Side-chain changes in a minibinder against a META domain-containing protein

The target was a META domain-containing protein from Bacteroidota: MKTQSTILALMALIVMGCHTTKKNNMDGKDGSETTSMTITEVTWELTKLEGAIVNQSKTDGKKIYFTLNSADNKVNGFAGCNTFFGNYTLENGNRIRFSQLVNTRMACPDAAIDESELLEVFRLADNYTLNDGTLTLNVGRRAPLAVFELTHFD

The starting binder had 65 residues in three helices: SEKLAQIMSQYSYLMKKLLKKYLESKDEKEKEEIIKEMLENTRKFKEKYPKEHEEYLKELLEENQ

In silico complex, binder last:
């Protein structure tokens, strides 16, 4: 009954908040600051692969994405036709490494991307950058291997 | 903490992106789906980060006074 009123109220609040406030903190300083990464438990949808734009807005099927699960350090994803999964590790300085990557092997006649090229990104990546809702997987200081956008919280 | 500030930034980013898509859409069915997406993400965010969501709303209201 109140769903539409709730939607309008939520949207009004969101529209009006354009400024970034800074500061205001509690002191509860230092407790055990968790170093849990902010990139886990959300869905990262592919937007660029090796510099080429990946347009998924016209896809009726499943989107190309990955997720990181912090409870078991697993990566899971969909490469356009096949799923893939493996392990990841995180270290300070935005370092990330993937390992034990496996994928299903169905034929993909109309794949939007080369799935093996995407999987190679995960094999090569050694760091990431995060800027609001945009995540890049990188190797060294070169141009990003792939770019992803946050699409929802899991 | 630094992690929590980043999580709030991600939530704000996603909500702003979805709102922009809603305002630019001319398809009522698409608008309805965008609203559902915003509500579901808000529900999941509040469930996991209730204090951070409260702080987000407080900052939002203060900026618009």
């Amino acid at each position: 009954m109140k769903t539409q009123s709730t939607i309008l109220a939520l949207m009004a609040l969101i529209v009006m908040g354009c400024h970034t406030t800074k500061k205001n903190n509690m002191d509860g300083k230092d407790g055990s600051e968790t170093t849990s990464m902010t990139i886990t438990e959300v869905t990262w949808e592919l937007t660029k692969l090796e510099g080429a734009i990946v347009n998924q807005s016209k896809t009726d099927g499943k989107k190309i994405y990955f997720t990181l699960n912090s409870a078991d350090n697993k990566v899971n994803g969909f490469a356009g036709c096949n799923t893939f999964f493996g392990n990841y590790t995180l270290e300070n300085g935005n370092r990330i490494r993937f390992s034990q990557l496996v994928n299903t092997r169905m034929a993909c006649p109309d794949a939007a991307i080369d799935e093996s090229e995407l999987l190679e990104v995960f094999r090569l990546a050694d760091n990431y950058t995060l800027n609001d809702g945009t995540l890049t997987l990188n190797v060294g200081r070169r141009a990003p291997l792939a770019v992803f956008e946050l699409t929802h919280f899991d | 903490s630094e992690k929590l500030a980043q999580i709030m930034s991600q939530y704000s980013y996603l909500m702003k992106k979805l709102l922009k898509k809603y305002l630019e859409s001319k398809d009522e069915k698409e608008k309805e789906e965008i609203i559902k997406e915003m509500l579901e993400n808000t529900r999941k965010f509040k469930e996991k980060y209730p204090k951070e969501h409260e702080e987000y709303l407080k900052e939002l209201l203060e900026e618009n006074q």

In the starting model, the binder's first helix lay against target Thr38, the Asp132–Gly133 loop and the strand from Glu149 to His152. Its first and second helices met around target Phe153, and further contacts reached the target's hydrophobic N-terminal stretch. All structures and effects on binding here were computed rather than measured, each outcome reflecting how a predicted interface was rated. Each trial changed the best design so far, called the parent.

The first trial changed binder Tyr22 to Val, and predicted binding was reduced. This first-helix tyrosine had no steady contact with the target, yet the variant could not be placed reliably. The contacts do not explain the loss.

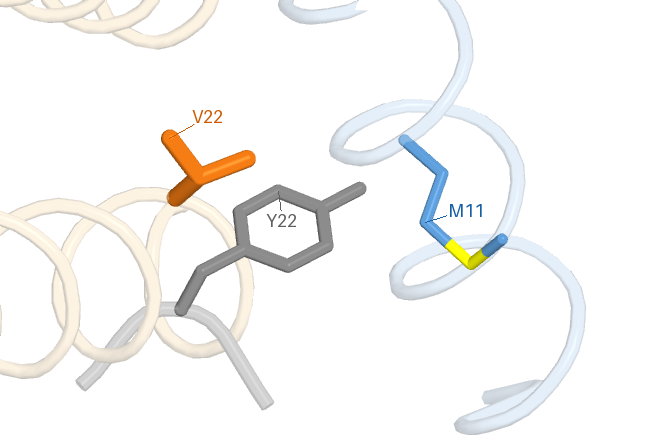
Binder Tyr22 (gray) to Val (orange), with target Met11 in blue. Only one of the repeated predictions is pictured each time, with dashes for its possible hydrogen bonds; the description keeps to bonds found in a majority of the models.

Changing binder Leu14 to Met made the modelled interaction much weaker. From the middle of the first helix, leucine had rested against target Thr151 and Phe153, while methionine gave no dependable binding arrangement. Both are hydrophobic, so the shape of the side chain probably mattered.

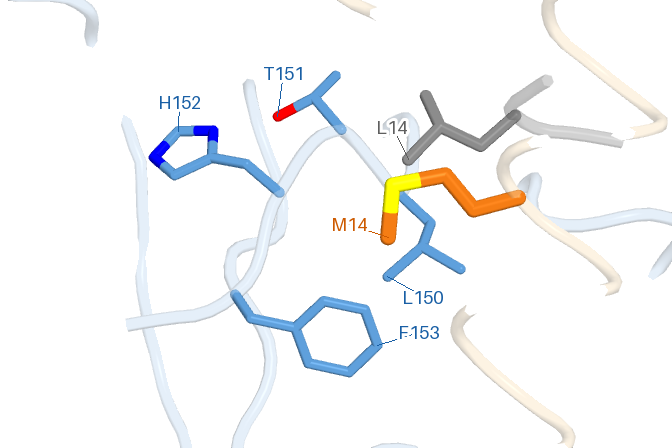
Binder Leu14 to Met, beside target Leu150, Thr151, His152 and Phe153.

With binder Tyr13 changed to Trp, predicted binding improved. Tyrosine had lain against target Asp132 and Gly133 and hydrogen-bonded to Glu149. Tryptophan kept the loop contacts and packed against target Glu149 and Leu150, suggesting that its broader ring spanned loop and strand better. The binder also shifted: its Lys17 traded a hydrogen bond to the backbone of target Leu150 for a salt bridge with Glu149, and its Gln6 left target Thr38. This variant became the parent.

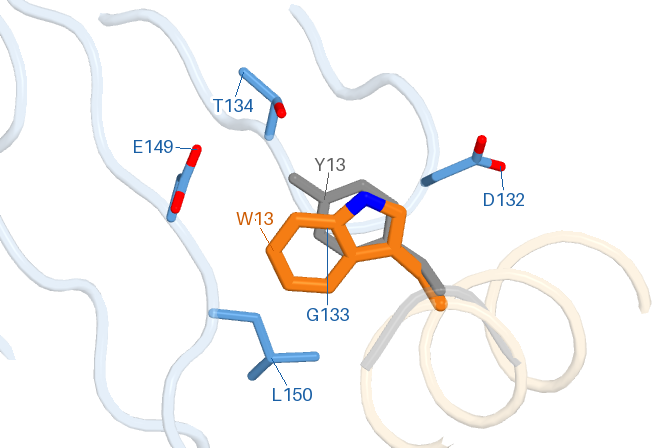
Binder Tyr13 to Trp, with target Asp132, Gly133, Glu149 and Leu150.

The next trial combined binder Lys44 to Asp with Asn64 to Ser, and predicted binding fell sharply. Lys44, on the second helix, had touched target Phe153 and Asp154 and hydrogen-bonded to the Phe153 backbone. Asn64, on the third, had no regular partner. No convincing complex emerged. The new aspartate may have repelled target Asp154, but the two changes were not separated.

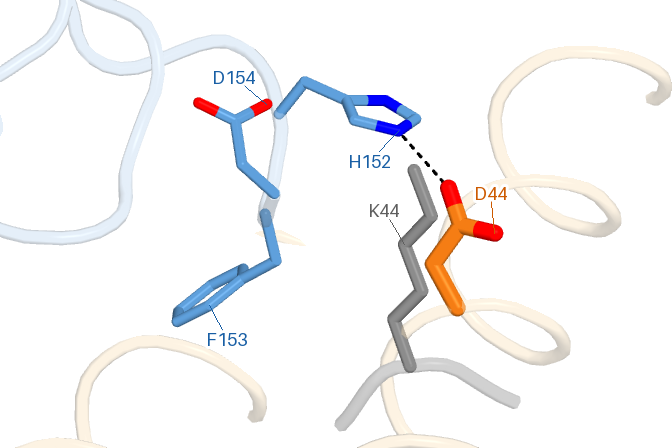
Binder Lys44 to Asp, near target His152, Phe153 and Asp154.

Binder Leu14 to Lys, together with Tyr22 to Lys, greatly weakened the modelled interaction and left the binder's position uncertain. Placing a charge where leucine had met target Thr151 and Phe153 was plausibly costly. However, replacing Tyr22 had already hurt despite its lack of steady contacts, so either change could have contributed.

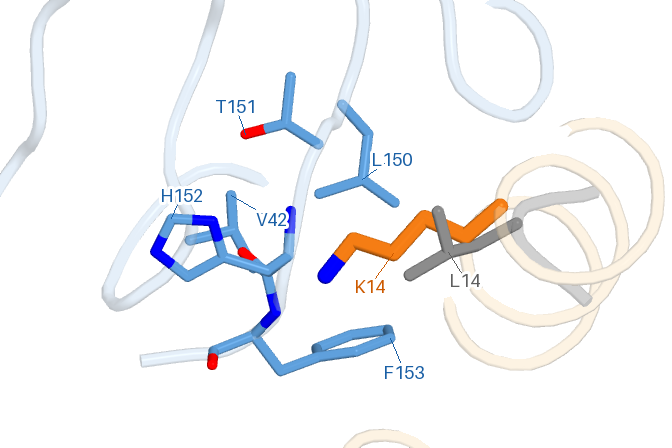
Binder Leu14 to Lys, overlaid on the parent's pose, with target Leu150, Thr151 and Phe153.

When binder Ser9 was changed to Asn, predicted binding was greatly reduced. Serine had hydrogen-bonded to target Asp132, and the variant had no reliable placement. Asparagine can also donate hydrogen bonds, but its longer amide may not have fitted the spacing that suited a small hydroxyl.

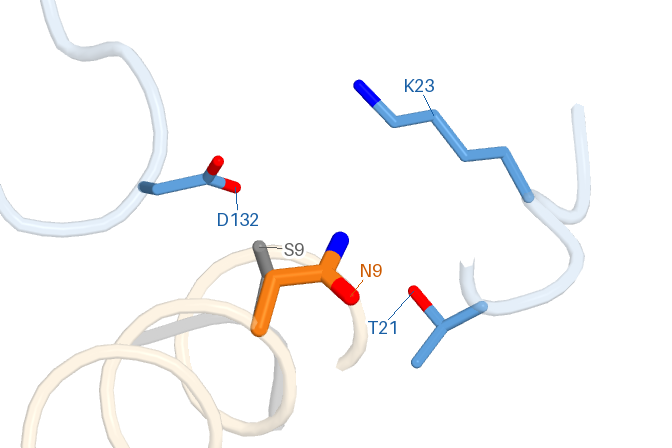
Binder Ser9 to Asn, overlaid on the parent's pose, with target Thr21, Lys23 and Asp132.

Pairing binder Glu2 to Ala with Met15 to Gly gave a far weaker modelled interaction, with no well-defined complex. Glu2 had made no lasting contact, and Met15 had only grazed target Ile14. Glycine's flexibility may have destabilized the first helix, though this trial could not assign the loss to one change.

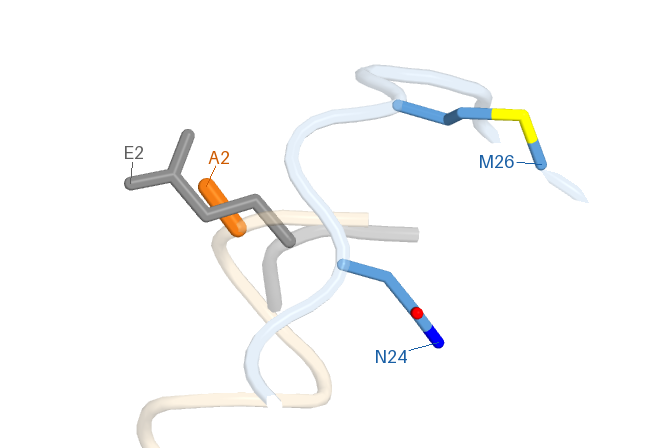
Binder Glu2 to Ala, overlaid on the parent's pose, with target Asn24 and Met26.

Changing binder Lys44 to Ile left predicted binding about the same. Isoleucine still lay against target Phe153 and Asp154 but lost the backbone hydrogen bond. As the binder shifted, its Lys3 met target Met37 and its Gln6 regained target Thr38. The hydrogen bond was apparently dispensable, or offset by these gains. The parent kept Lys44.

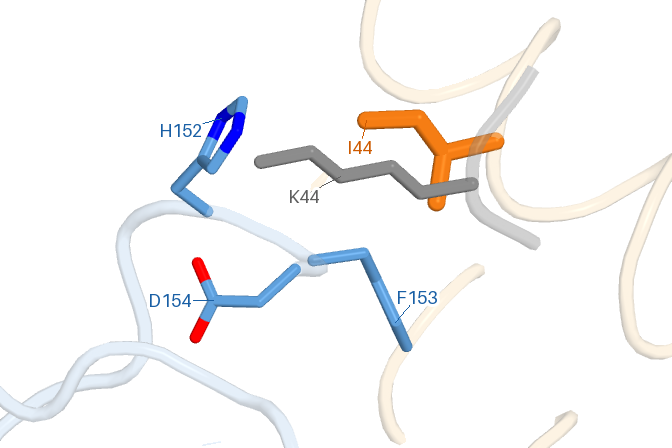
Binder Lys44 to Ile, near target His152, Phe153 and Asp154.

Binder Trp13 to Lys came with Glu55 to Ser, and the modelled interaction got much weaker. Tryptophan had covered target Asp132, Gly133, Glu149 and Leu150, whereas Glu55, on the third helix, had no consistent partner. The variant's placement was unreliable. Losing the ring is the likelier cause, even with acidic target residues nearby for lysine, but neither change was tested alone.

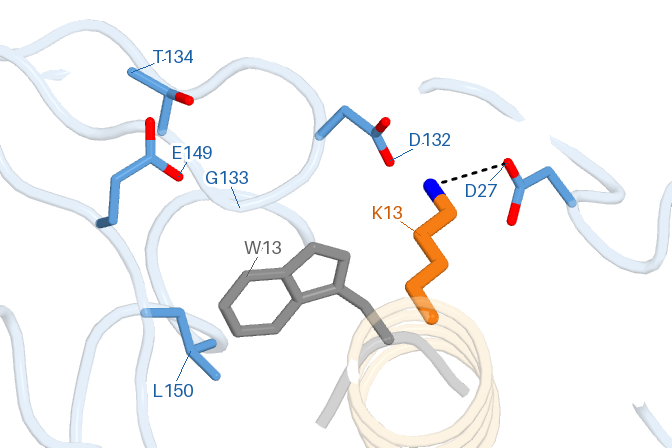
Binder Trp13 to Lys, with target Asp132, Gly133, Glu149 and Leu150.

A change of binder Gln10 to His strongly reduced predicted binding. Glutamine had leaned on target Thr38 and hydrogen-bonded to its backbone, while histidine yielded no trustworthy arrangement. A rigid ring may have been unable to follow the path of the flexible chain.

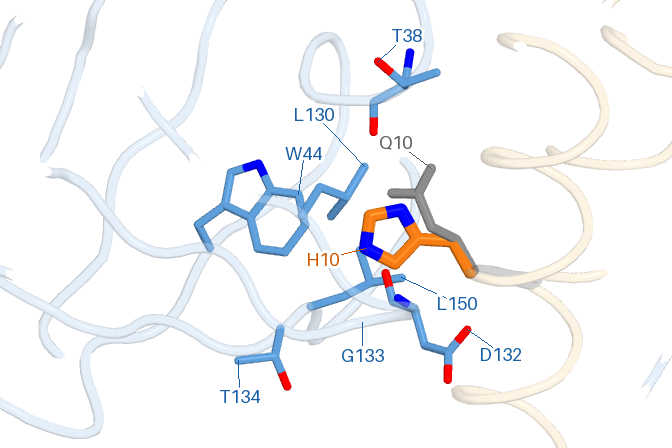
Binder Gln10 to His, overlaid on the parent's pose, with target Thr38, Trp44 and Leu150.

After binder Glu2 was changed to Gln, predicted binding was essentially unchanged. Where glutamate had lacked a steady partner, glutamine brushed target Lys29 and Thr34. The binder shifted, bringing its Lys48 against target Glu41 and breaking its Lys44 hydrogen bond to target Phe153. These exchanges seemed to balance, and the change was not kept.

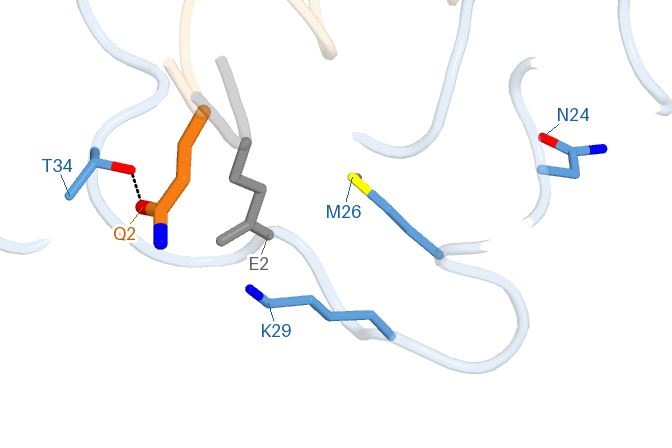
Binder Glu2 to Gln, with target Asn24, Met26, Lys29 and Thr34.

Binder Leu14 to Ile made the modelled interaction far weaker. Leucine's fit against target Thr151 and Phe153 gave way to an uncertain complex. Isoleucine has the same size but branches closer to the backbone, which again pointed to shape as the requirement.

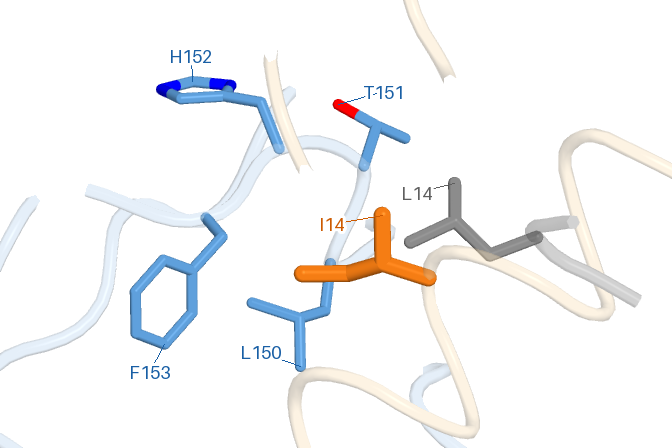
Binder Leu14 to Ile, beside target Leu150, Thr151, His152 and Phe153.

With binder Leu14 changed to Phe, predicted binding dropped steeply. An aromatic ring might in principle have stacked on target Phe153, but no credible arrangement was found. The space beside target Thr151 and Phe153 seemed to suit leucine better than a larger, flat side chain.

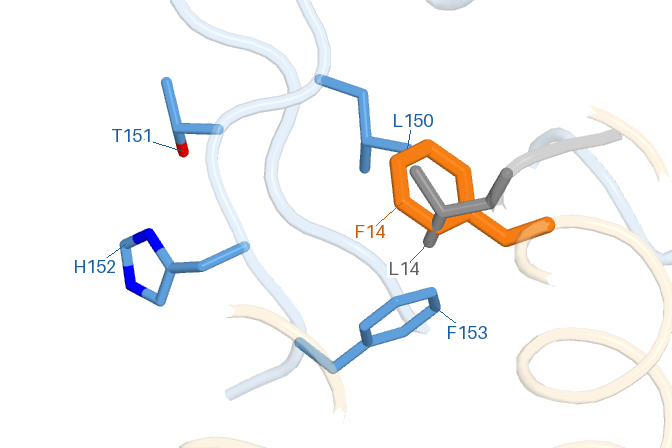
Binder Leu14 to Phe, beside target Leu150, Thr151, His152 and Phe153.

Changing binder Lys3 to Ser greatly weakened the modelled interaction. In the parent, this lysine near the start of the first helix lay along target Thr35 and Thr38. The variant could not be positioned with confidence, perhaps because serine was too short to supply that packing.

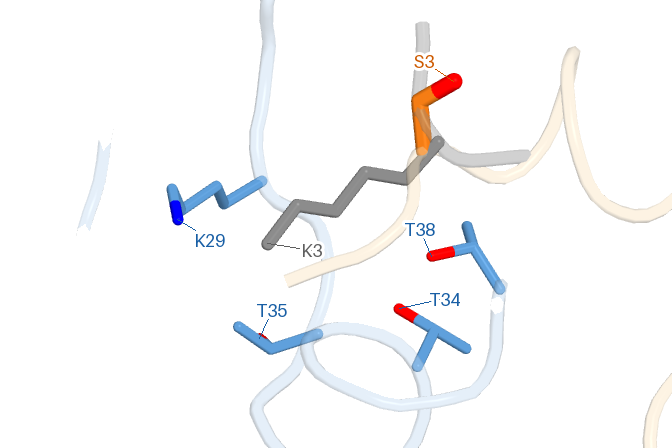
Binder Lys3 to Ser, overlaid on the parent's pose, with target Thr35 and Thr38.

When binder Gln10 was changed to Tyr, predicted binding was much reduced. Glutamine's packing and hydrogen bond at target Thr38 gave way to a poorly defined complex. Together with the histidine result, this suggested that rigid, polar rings fitted badly here.

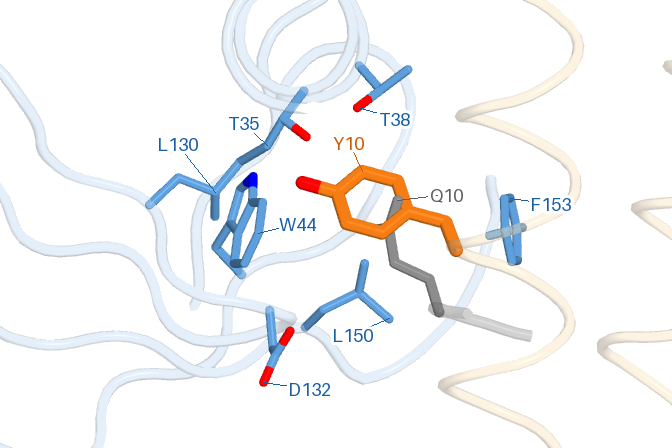
Binder Gln10 to Tyr, with target Thr38, Trp44, Leu130 and Leu150.

Binder Gln10 to Met, combined with Arg43 to Lys, made the modelled interaction much stronger. Methionine gave up the hydrogen bond to target Thr38 but stayed against that residue and also reached Val42, Trp44 and Leu150. Binder position 43, on the second helix, had no steady contact before or after. In the shifted complex, binder Gln6, Leu14 and Lys48 gained contacts with target Thr38, Leu150 and Glu41, respectively, while binder Lys44 lost its hydrogen bond to target Phe153. A flexible, nonpolar chain settling into a hydrophobic patch is the likeliest explanation, although no variant isolated it. Both changes were carried forward.

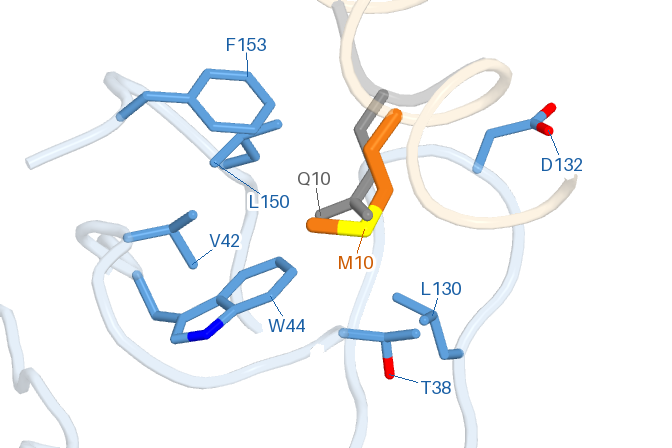
Binder Gln10 to Met, with target Thr38, Val42, Trp44 and Leu150.

Changing binder Glu32 to Arg left predicted binding about level. The binder shifted, but neither side chain at this second-helix position held a contact with the target, which probably explains why reversing the charge mattered little. The parent was retained.

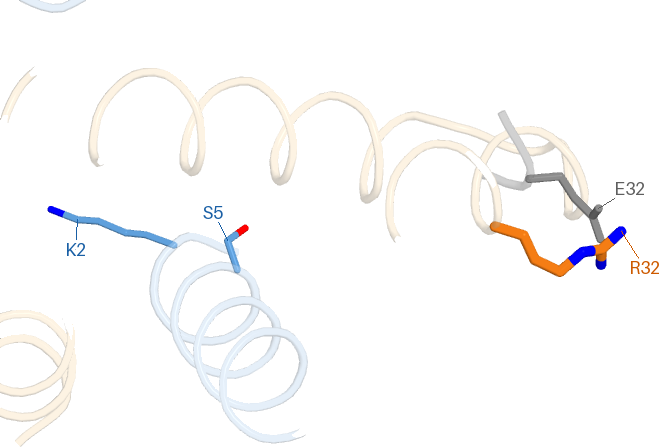
Binder Glu32 to Arg, with target Lys2 and Ser5.

The best design overall carried Tyr13 to Trp, Gln10 to Met and Arg43 to Lys, and its predicted binding was greatly improved over the start, with a confidently modelled interface. Its sequence was: SEKLAQIMSMYSWLMKKLLKKYLESKDEKEKEEIIKEMLENTKKFKEKYPKEHEEYLKELLEENQ

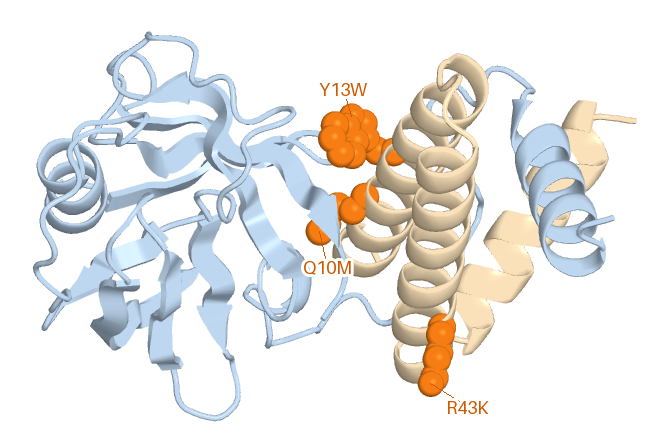
The final complex, with the target pale blue, the binder pale orange and the side chains that differ from the start as orange spheres.

For this target, the predictions favored an interface carried mainly by the binder's first helix. They preferred flexible, nonpolar methionine at position 10, seen only alongside Lys43, against target Thr38, Val42, Trp44 and Leu150. At 13 they favored a broad tryptophan ring between the target's Asp132 loop and Glu149 strand, and at 14 specifically leucine, against target Leu150, Thr151 and Phe153. Small Ser9 suited the hydrogen bond to target Asp132, and long Lys3 suited packing at target Thr38.

Around this core, binder Tyr11, Asn41, Lys44 and Phe45 surrounded target Phe153, and binder Lys17 and Lys48 formed salt bridges with target Glu149 and Glu41. Of these binder positions only 44 was varied, and it tolerated isoleucine. The predictions argued against histidine or tyrosine at 10, even conservative replacements at 14, asparagine at 9, serine at 3 and valine at 22. Less certainly, because each came with a second change, they also disfavored lysine at 13, glycine at 15 and aspartate at 44.